Side-chain replacements in a minibinder against a Paenibacillus esterase

The starting design is a helical minibinder of 69 residues that sits against an esterase family protein from Paenibacillus, using its first and third helices and the loops at both ends. All structures and outcomes here are computational predictions, and none has been tested by experiment.

Target sequence: MNKWIQETVGGWTLHILLPPSYADGGRYPVVYVQDGGAVAKAGSNLLDHYYRTGRLPEVILVGIEPHNRNDDYTPWPLPALTASFSSFGGQGRTYLDTIITQLKPHVDSSYRTWADRANTGIMGCSLGGLISLYAATEFPHVFGKVGALSASMWYEGFLDYMTGQSWSDRSELKLYMYVGSLEGFYKQNIQAHMLDYTRAAVRAILAKGYPADRLNYVEEEGGTHDLLFFAKHFPEALEWLFT

Starting design: GSDYFNPKKVIRYSLDLYMDKYKVSEEDRKELLEILDEYDEKTESYLSLFKKMRKASKKLNPDGNLFPI

Backbone model:
């Protein structure tokens, strides 16, 4: 049974799921989930099962609906992938500033949270995974936990951006990265190389000294770019990140 | 599938999101839902299901996946 609370904060629609024991008092970590929390909603029975069996530490989930996904979830502008798609507006920094200065303060004042970075996660799928990785690298004092499910590592310049960061001094960050082996299935553009780009990013950050025990990298044989696979891995990501 | 993770239900949720996002007509919704209703994960691969849905929905999402980029 999903009991999502819908709120509007500064023109942003939030979908909030409180953990099962919330009414008993106490404080909880918060995880911001891109796409209004669709990945959590898609697998709500599995998430509920993890909670009932004591497998998952309890967290508050805050789904954020984007205003414009191609603008909000991209770190810099790029042309459209094809003539039939919208270009990428690169408004990701403004979007993340909104989370940090408006949404997170609202959540932390309205709900019983632990507001420090060790208790603050950000997660998403595809472009939502991309912006979640960008958030943790640009704002490491705010977000200490990142779940990137099939993050759009094909986004031009992003692999170079990741490899250009310092990684040896990021032991405060925990990172869960998932990708399916068939992510490129049906794709006729750079998206076909999702798996290769993801593998390259993982190898690069480890080679630059990112502690291996702070990374959980998962590949699923046969996994496509679909909620079916993302929803299966979402509770596993939460469990690992907060255990 | 288990009672806790039913692939058909997850695919249905994803399909509902897709159909709402692209304002899919009632006629096209019926077609997509019939394809999903006949899907049996014990006898048919997800990829086979996806090919059928992509063929039925290609005019609405040229990329073919139900989840956006």
């Amino acid at each position: 049974m999903n009991k999502w609370i819908q709120e509007t904060v500064g023109g942003w629609t939030l979908h909030i799921l409180l953990p099962p024991s919330y009414a008993d008092g106490g404080r909880y970590p918060v995880v911001y989930v891109q796409d209004g929390g669709a990945v959590a909603k898609a697998g709500s029975n599995l998430l509920d099962h993890y909670y009932r069996t004591g497998r998952l530490p309890e967290v508050i989930l805050v789904g954020i609906e984007p205003h414009n996904r191609n603008d909000d979830y991209t770190p810099w502008p790029l042309p459209a992938l094809t003539a039939s798609f919208s270009s990428f507006g690169g408004q990701g920094r403004t979007y993340l500033d909104t989370i940090i200065t408006q949404l997170k303060p609202h959540v932390d004042s309205s709900y019983r949270t632990w507001a420090d970075r060790a208790n603050t996660g950000i997660m998403g799928c595809s472009l939502g995974g991309l912006i979640s990785l960008y958030a943790a690298t640009e704002f490491p004092h705010v977000f200490g936990k990142v779940g990137a499910l099939s993050a759009s590592m094909w986004y031009e310049g992003f692999l170079d951006y990741m490899t250009g960061q310092s990684w040896s001094d990021r032991s405060e960050l925990k990172l869960y990265m998932y990708v399916g082996s068939l992510e490129g299935f049906y794709k006729q553009n750079i998206q076909a190389h999702m798996l290769d780009y993801t593998r390259a990013a993982v190898r690069a950050i480890l080679a630059k000294g990112y502690p291996a025990d702070r990374l959980n990298y998962v590949e699923e044989e046969g996994g496509t770019h679909d909620l079916l696979f993302f929803a299966k891995h979402f509770p596993e990501a939460l469990e690992w990140l907060f255990t | 599938g288990s009672d806790y993770f039913n692939p058909k239900k997850v695919i249905r949720y994803s399909l509902d999101l897709y159909m709402d996002k692209y304002k899919v007509s009632e006629e096209d919704r019926k077609e997509l839902l019939e394809i999903l209703d006949e899907y049996d994960e014990k006898t048919e691969s997800y990829l086979s299901l996806f090919k059928k849905m992509r063929k039925a929905s290609k005019k609405l999402n040229p990329d073919g996946n139900l989840f956006p980029i």

The binder's opening loop and first helix cover a largely nonpolar patch formed by target Ala42, Leu46, Leu227 and Leu228. Its third helix lies along target Phe185, Tyr186 and Asp226. The C-terminal loop then passes target Lys187 and ends in backbone hydrogen bonds to target Arg69 and Ser126. Each round builds on the best design so far, and replacements are carried forward only when they improve on it.

Round 1 makes V10L in the first helix, where the valine rests on target Ala42 and Leu228. The result is expected to be a much weaker binder. Leucine keeps both partners and reaches target Ala231, but binder Phe5 loses that same residue, and the third helix loses contacts with target Phe185. The longer side chain probably crowds a space that valine already fills.

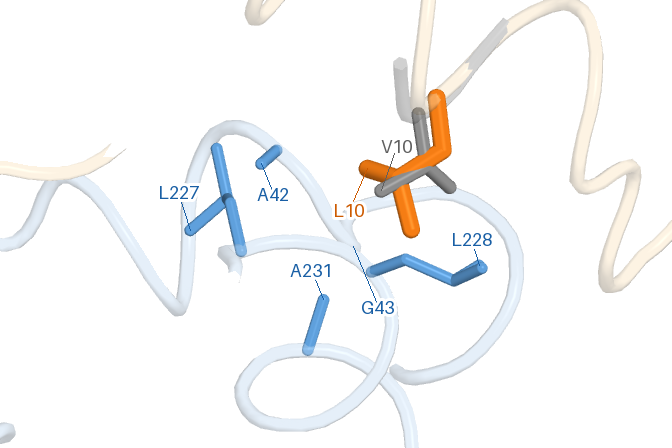
V10L near target Ala42, Leu228 and Ala231, with the old side chain in gray, the new one in orange and target residues in blue. The close-ups each come from a single predicted structure, whose polar contacts are dashed; the text follows the consensus of the predictions, so the two can differ.

Round 2 tries Y13F a turn further along, where the tyrosine lies against target Ala38, Lys41, Ala42 and Leu227. Predicted binding is essentially unchanged, so tyrosine stays. Phenylalanine holds all of these except Ala38, suggesting that the hydroxyl adds little.

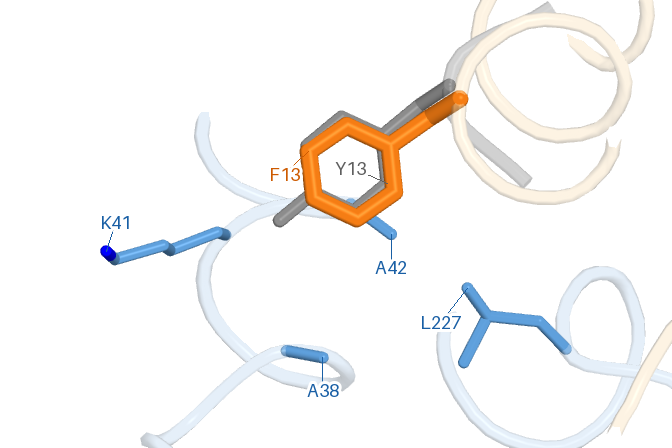
Y13F beside target Ala38, Lys41, Ala42 and Leu227.

In round 3, P68W replaces a C-terminal loop proline that touches target Arg69 and makes a backbone hydrogen bond to target Ser126. This design is expected to bind about as well as the start and is not kept. Tryptophan gives up both interactions and settles against target Asp35, Ala38, Leu227 and Phe230. The new packing may simply offset what is lost.

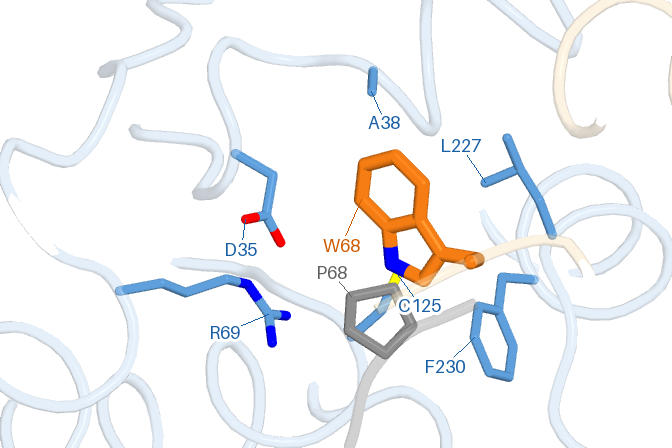
P68W, with the old binder laid onto the new pose, near target Asp35, Ala38, Arg69, Leu227 and Phe230.

Round 4 combines F5L/P7E/N65D. Binder Phe5 sits among target Leu46, Leu228, Ala231 and Lys232, binder Pro7 grazes target Leu228, and binder Asn65 hydrogen bonds to target Lys187 and Asp226. A weaker binder is expected. The leucine keeps the phenylalanine's partners, the glutamate meets target Leu228, and the aspartate forms a salt bridge with target Lys187. A smaller nonpolar side chain or a charge beside the nonpolar patch could be costly, but this round cannot separate the replacements.

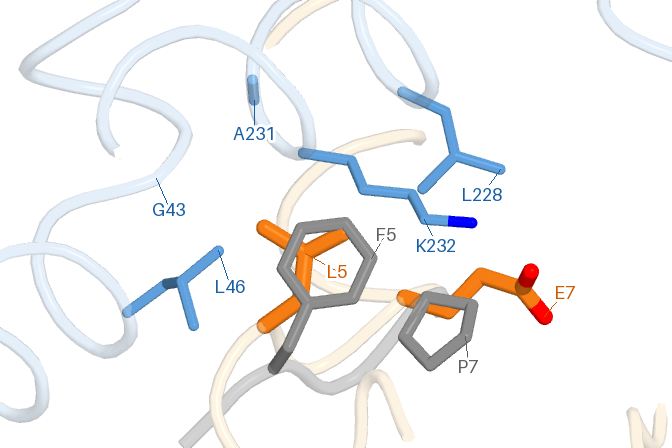
F5L/P7E near target Leu46, Leu228, Ala231 and Lys232.

Round 5 makes N65F alone, replacing the loop asparagine that bonds to target Lys187 and Asp226. The predicted strength hardly moves, and asparagine is retained. Phenylalanine finds no steady partner, while binder Ile69 picks up target Leu127. The asparagine's hydrogen bonds seem to be worth little overall, perhaps because water competes for them.

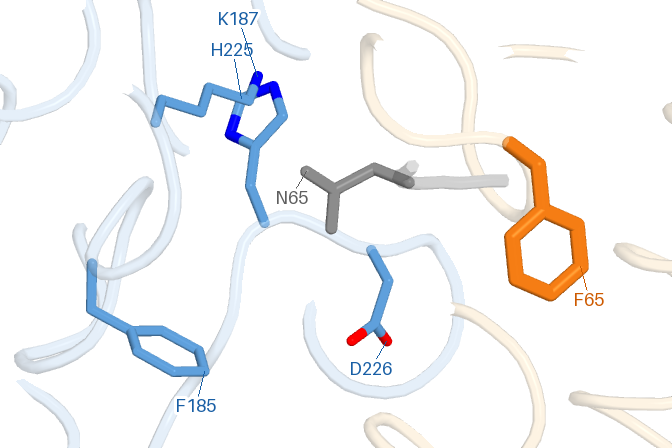
N65F with target Phe185, Lys187, His225 and Asp226.

Round 6 brings L47W/R54K/I69H. In the binder's third helix, Leu47 touches target Phe185 and Arg54 touches target Tyr186, while the terminal Ile69 rests against target Phe88 and Gln191. This combination is expected to bind far more weakly. Tryptophan spreads onto target Tyr186 and Thr224, but lysine scarcely reaches Tyr186, and histidine keeps only the backbone bonds to target Arg69 and Ser126. Lost packing at either of the latter positions is a plausible cause.

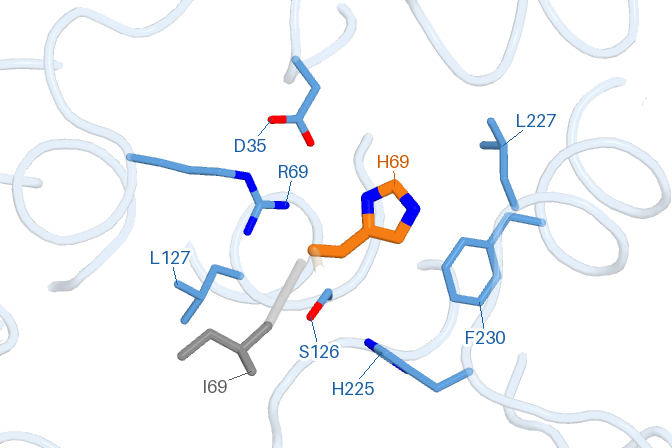
I69H near target Arg69, Ser126, Leu127 and His225.

Round 7 tests I11A, at a first-helix isoleucine that leans on target Leu228. The design is expected to be a weaker binder. Alanine makes no lasting contact with the target, so the likely cost is the loss of nonpolar cover over that leucine.

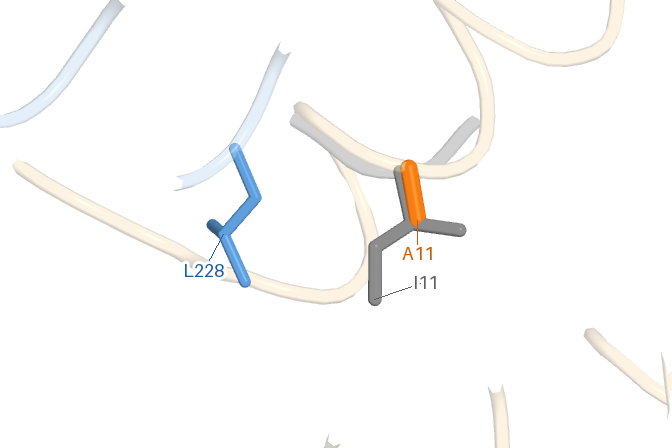
I11A opposite target Leu228.

Round 8 returns with Y13H to the binder ring lying on target Ala38, Lys41, Ala42 and Leu227. Here the prediction is for a much weaker binder. Of those partners, histidine retains only Ala42. Since phenylalanine is tolerated, the site appears to need a large, hydrophobic ring, and the smaller, more polar imidazole is a poor substitute.

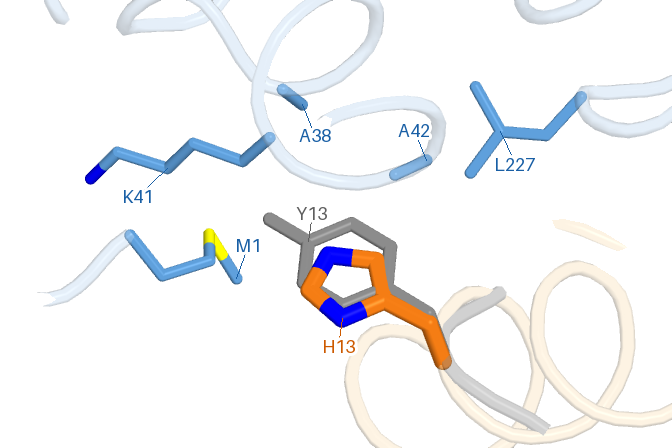
Y13H beside target Ala38, Lys41, Ala42 and Leu227.

Round 9 makes V10P, again replacing the valine between target Ala42 and Leu228. Binding is expected to be far weaker. Proline leaves Ala42 and contacts target Leu227, Leu228 and Ala231, while binder Lys9 now meets target Ala42 and Ser44. Proline lacks an amide hydrogen and restricts the backbone, so it may reseat the helix. Together with the leucine result, this suggests a site sensitive to shape.

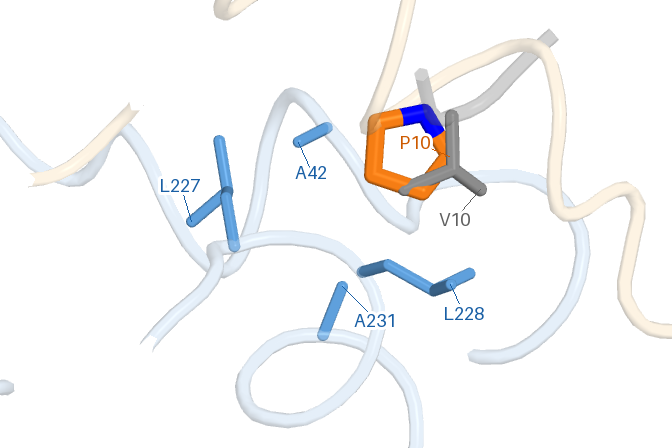
V10P among target Ala42, Leu227, Leu228 and Ala231.

Round 10 takes N65D by itself, at the asparagine that hydrogen bonds to target Lys187 and Asp226. This is expected to be a stronger binder, and it becomes the best design so far. Aspartate forms a salt bridge with target Lys187 and both touches and hydrogen bonds to target Tyr186. Binder Ile69 also gains a backbone-to-backbone bond with target Leu127. Pairing with the lysine's charge probably offers something that neither asparagine nor phenylalanine can. The loss in round 4 therefore seems to involve F5L, P7E or both.

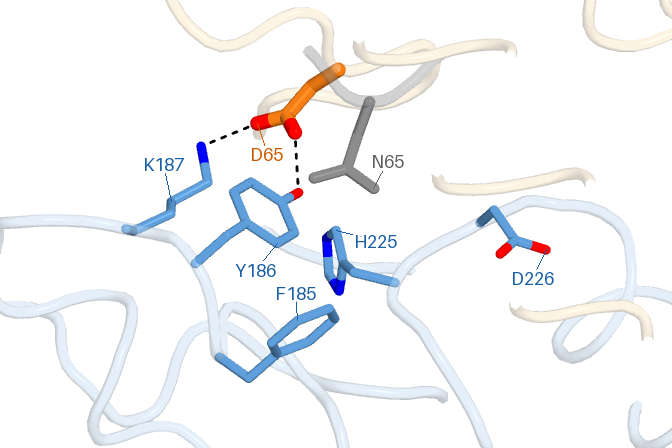
N65D with target Tyr186, Lys187 and Asp226.

Round 11 applies V10L/D65P/F67R to this new design. Binder Val10 sits on target Ala42 and Leu228, binder Asp65 holds target Tyr186 and Lys187, and binder Phe67 lies against target Ser126, Leu227 and Phe230. A far weaker binder is expected. The binder cannot be placed reliably, so there are no new contacts to read. V10L was already harmful alone, and removing the salt bridge or putting a charge among nonpolar residues could add to the damage.

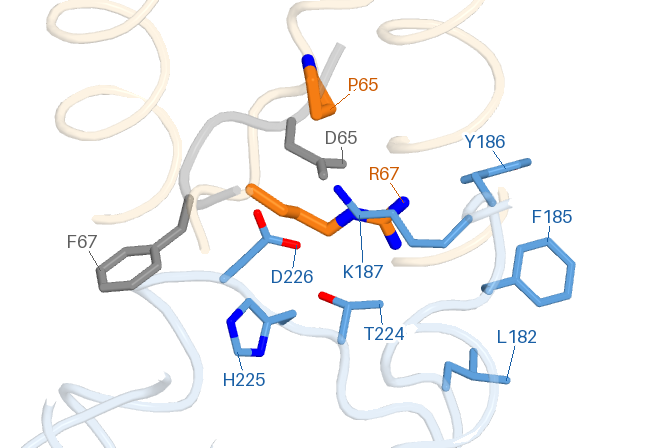
D65P/F67R with target Phe185, Tyr186, Lys187 and Asp226.

Round 12 tries S14A/F50I/K51N. Binder Ser14 touches target Leu227. On the third helix, binder Phe50 now rests on target Phe185, Tyr186 and Thr224, and binder Lys51 just brushes Phe185. The variant is expected to be a much weaker binder. Alanine and asparagine keep roughly the old contacts, but isoleucine loses the ring's partners and only skims target Asp226. That makes F50I the likeliest cause, though it is not tested alone.

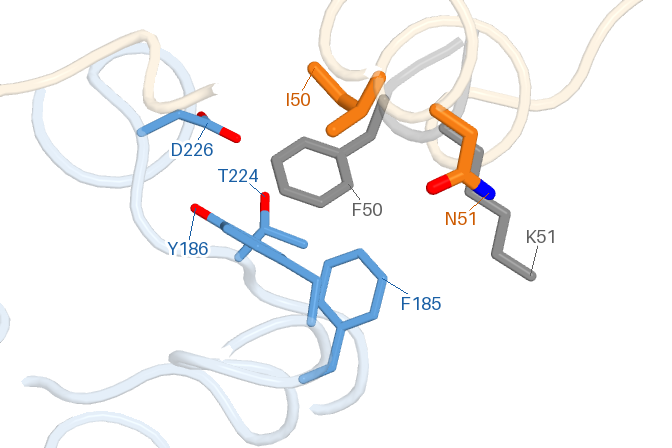
F50I/K51N facing target Phe185, Tyr186, Thr224 and Asp226.

In round 13 the replacements are V10L/L17F/Y46F. Besides the valine on target Ala42 and Leu228, they affect binder Leu17, which lightly touches target Ala38 and Leu227, and binder Tyr46, which hydrogen bonds to target Asp226 and lies against target Leu228 and Phe229. Predicted binding is far weaker. No trustworthy arrangement of the complex emerges. Phenylalanine cannot make the hydroxyl's hydrogen bond, but V10L could account for the loss by itself, so little can be concluded about the other positions.

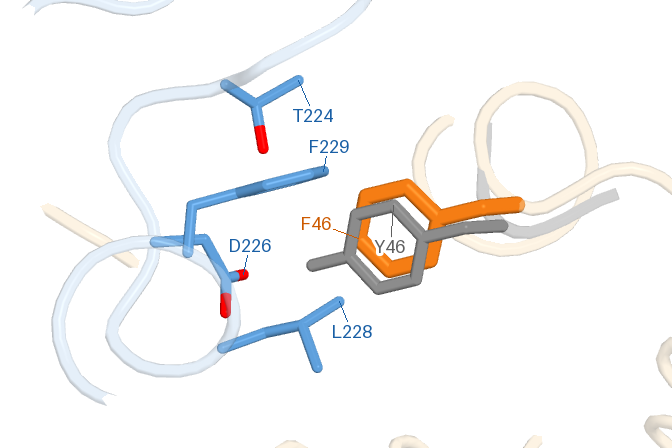
Y46F near target Thr224, Asp226, Leu228 and Phe229.

Round 14 makes V10F/Y13V/F50W. The valine contacts target Ala42 and Leu228, the tyrosine target Lys41, Ala42 and Leu227, and the phenylalanine target Phe185, Tyr186 and Thr224. The expected result is a much weaker binder. Binder Phe10 adds target Gly43 and Ala231, and binder Trp50 adds a hydrogen bond to target Asp226, yet binder Val13 hardly reaches target Leu227 and binder Ser14 loses it. Extra bulk at position 10 and a missing ring at 13 would both fit the earlier rounds, and they may mask any effect of the tryptophan.

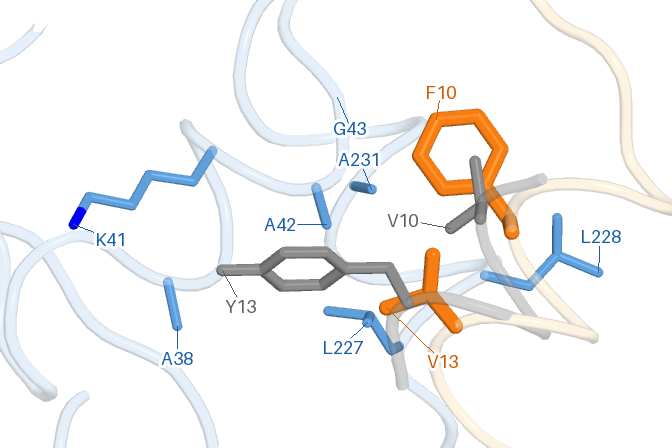
V10F/Y13V near target Ala42, Gly43, Leu227, Leu228 and Ala231.

Round 15 introduces N6D/L60I/F67Y. Binder Asn6 in the opening loop and Leu60 in the third helix have no stable target partners, while binder Phe67 lies against target Ser126, Leu227 and Phe230. A stronger binder is expected, and all three replacements join Asp65 in the best design so far. Tyrosine keeps target Leu227 and Phe230 and trades Ser126 for Cys125 and His225. Next door, binder Pro68 gains a backbone hydrogen bond to target His225. The other new residues still make no steady contact, so the tyrosine is the likeliest contributor, perhaps by settling the loop while preserving aromatic packing, although no variant isolates it.

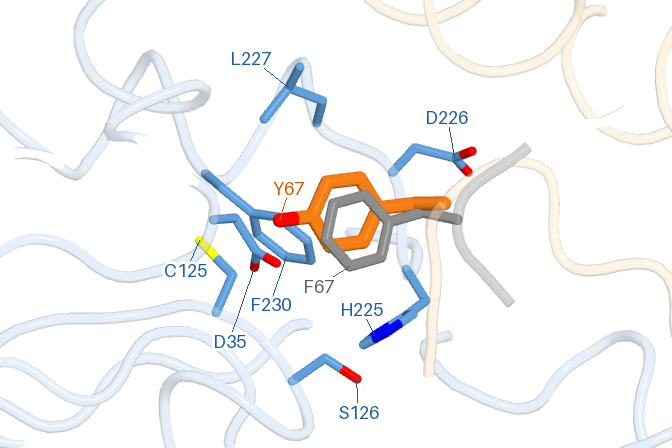
F67Y among target Cys125, Ser126, His225, Leu227 and Phe230.

Round 16 tests L47Y/R54N/Y67I. Binder Leu47 touches target Leu182 and Phe185, and binder Tyr67 has the partners just described. Binder Arg54 now lies along target Phe185 and Tyr186, bonds to the backbone of target His225 and forms a salt bridge with target Asp226. This design is expected to bind much more weakly. The new tyrosine keeps the leucine's partners, but asparagine holds only target Tyr186, and isoleucine loses target Cys125 and His225 while picking up Asp226. The arginine's reach and charge, the ring at 67, or both are probably missed.

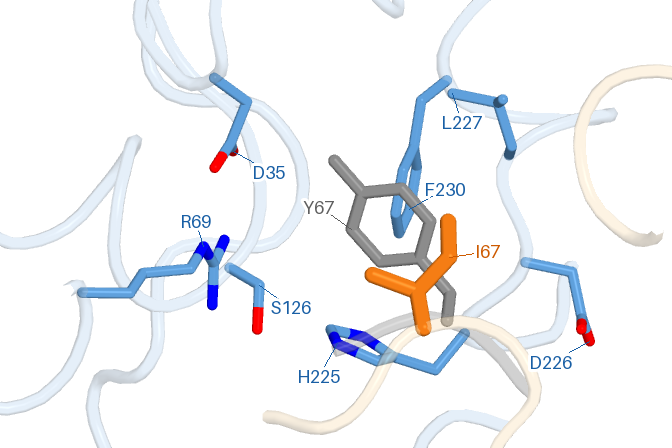
Y67I near target His225, Asp226, Leu227 and Phe230.

Round 17 makes Y13G/R54F/I69V. Binder Tyr13 rests on target Ala42 and Leu227, binder Arg54 holds its network around target Asp226, and binder Ile69 nestles against target Phe85, Phe88 and Trp154. The prediction is a far weaker binder. Glycine has no steady contact and phenylalanine keeps only target Tyr186, whereas valine preserves the isoleucine's contacts and adds packing against target Leu127. The loss more likely comes from positions 13 and 54 than from the terminus.

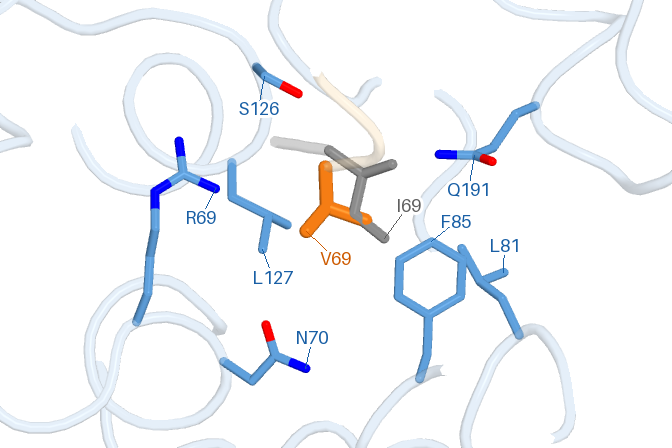
I69V near target Arg69, Phe85, Ser126 and Leu127.

The best design overall comes from round 15. It carries N6D/L60I/N65D/F67Y, has a confidently modelled interface, and is expected to be a much stronger binder than the start.

Final design: GSDYFDPKKVIRYSLDLYMDKYKVSEEDRKELLEILDEYDEKTESYLSLFKKMRKASKKINPDGDLYPI

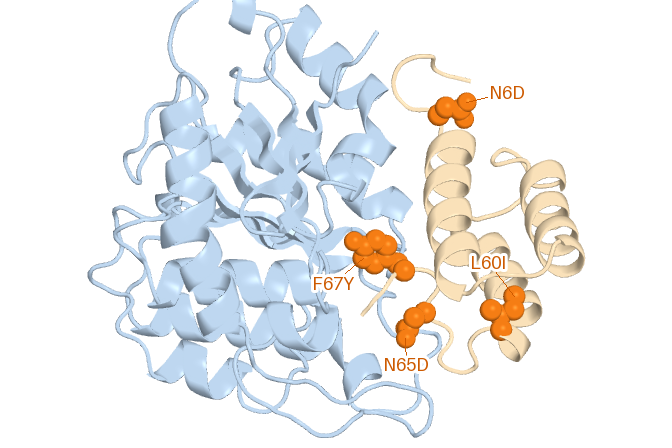
The whole final complex, with the target in pale blue, the binder in pale orange and the side chains that differ from the start as orange spheres.

Against this target, the predictions favor a close nonpolar fit over target Ala42, Leu227 and Leu228. On the binder, that means a compact valine at 10, a side chain with isoleucine's reach at 11, and tyrosine or phenylalanine at 13, with Phe5 alongside. On the third helix, they favor keeping binder Tyr46, Phe50 and Arg54, the arginine pairing with target Asp226, though that evidence comes only from combined replacements.

In the binder's C-terminal loop, the clearest predicted preference is for aspartate at 65, facing target Lys187 and Tyr186. Less direct evidence supports tyrosine at 67, against target His225 and Phe230, and a branched nonpolar residue at 69, with backbone bonds to target Arg69, Ser126 and Leu127. The predictions argue against leucine or proline at binder position 10, alanine at 11, and a smaller or more polar substitute for the ring at 13. They also caution against adding bulk merely to touch more of the target, since a side chain can gain neighbors while the design as a whole gains nothing or loses ground.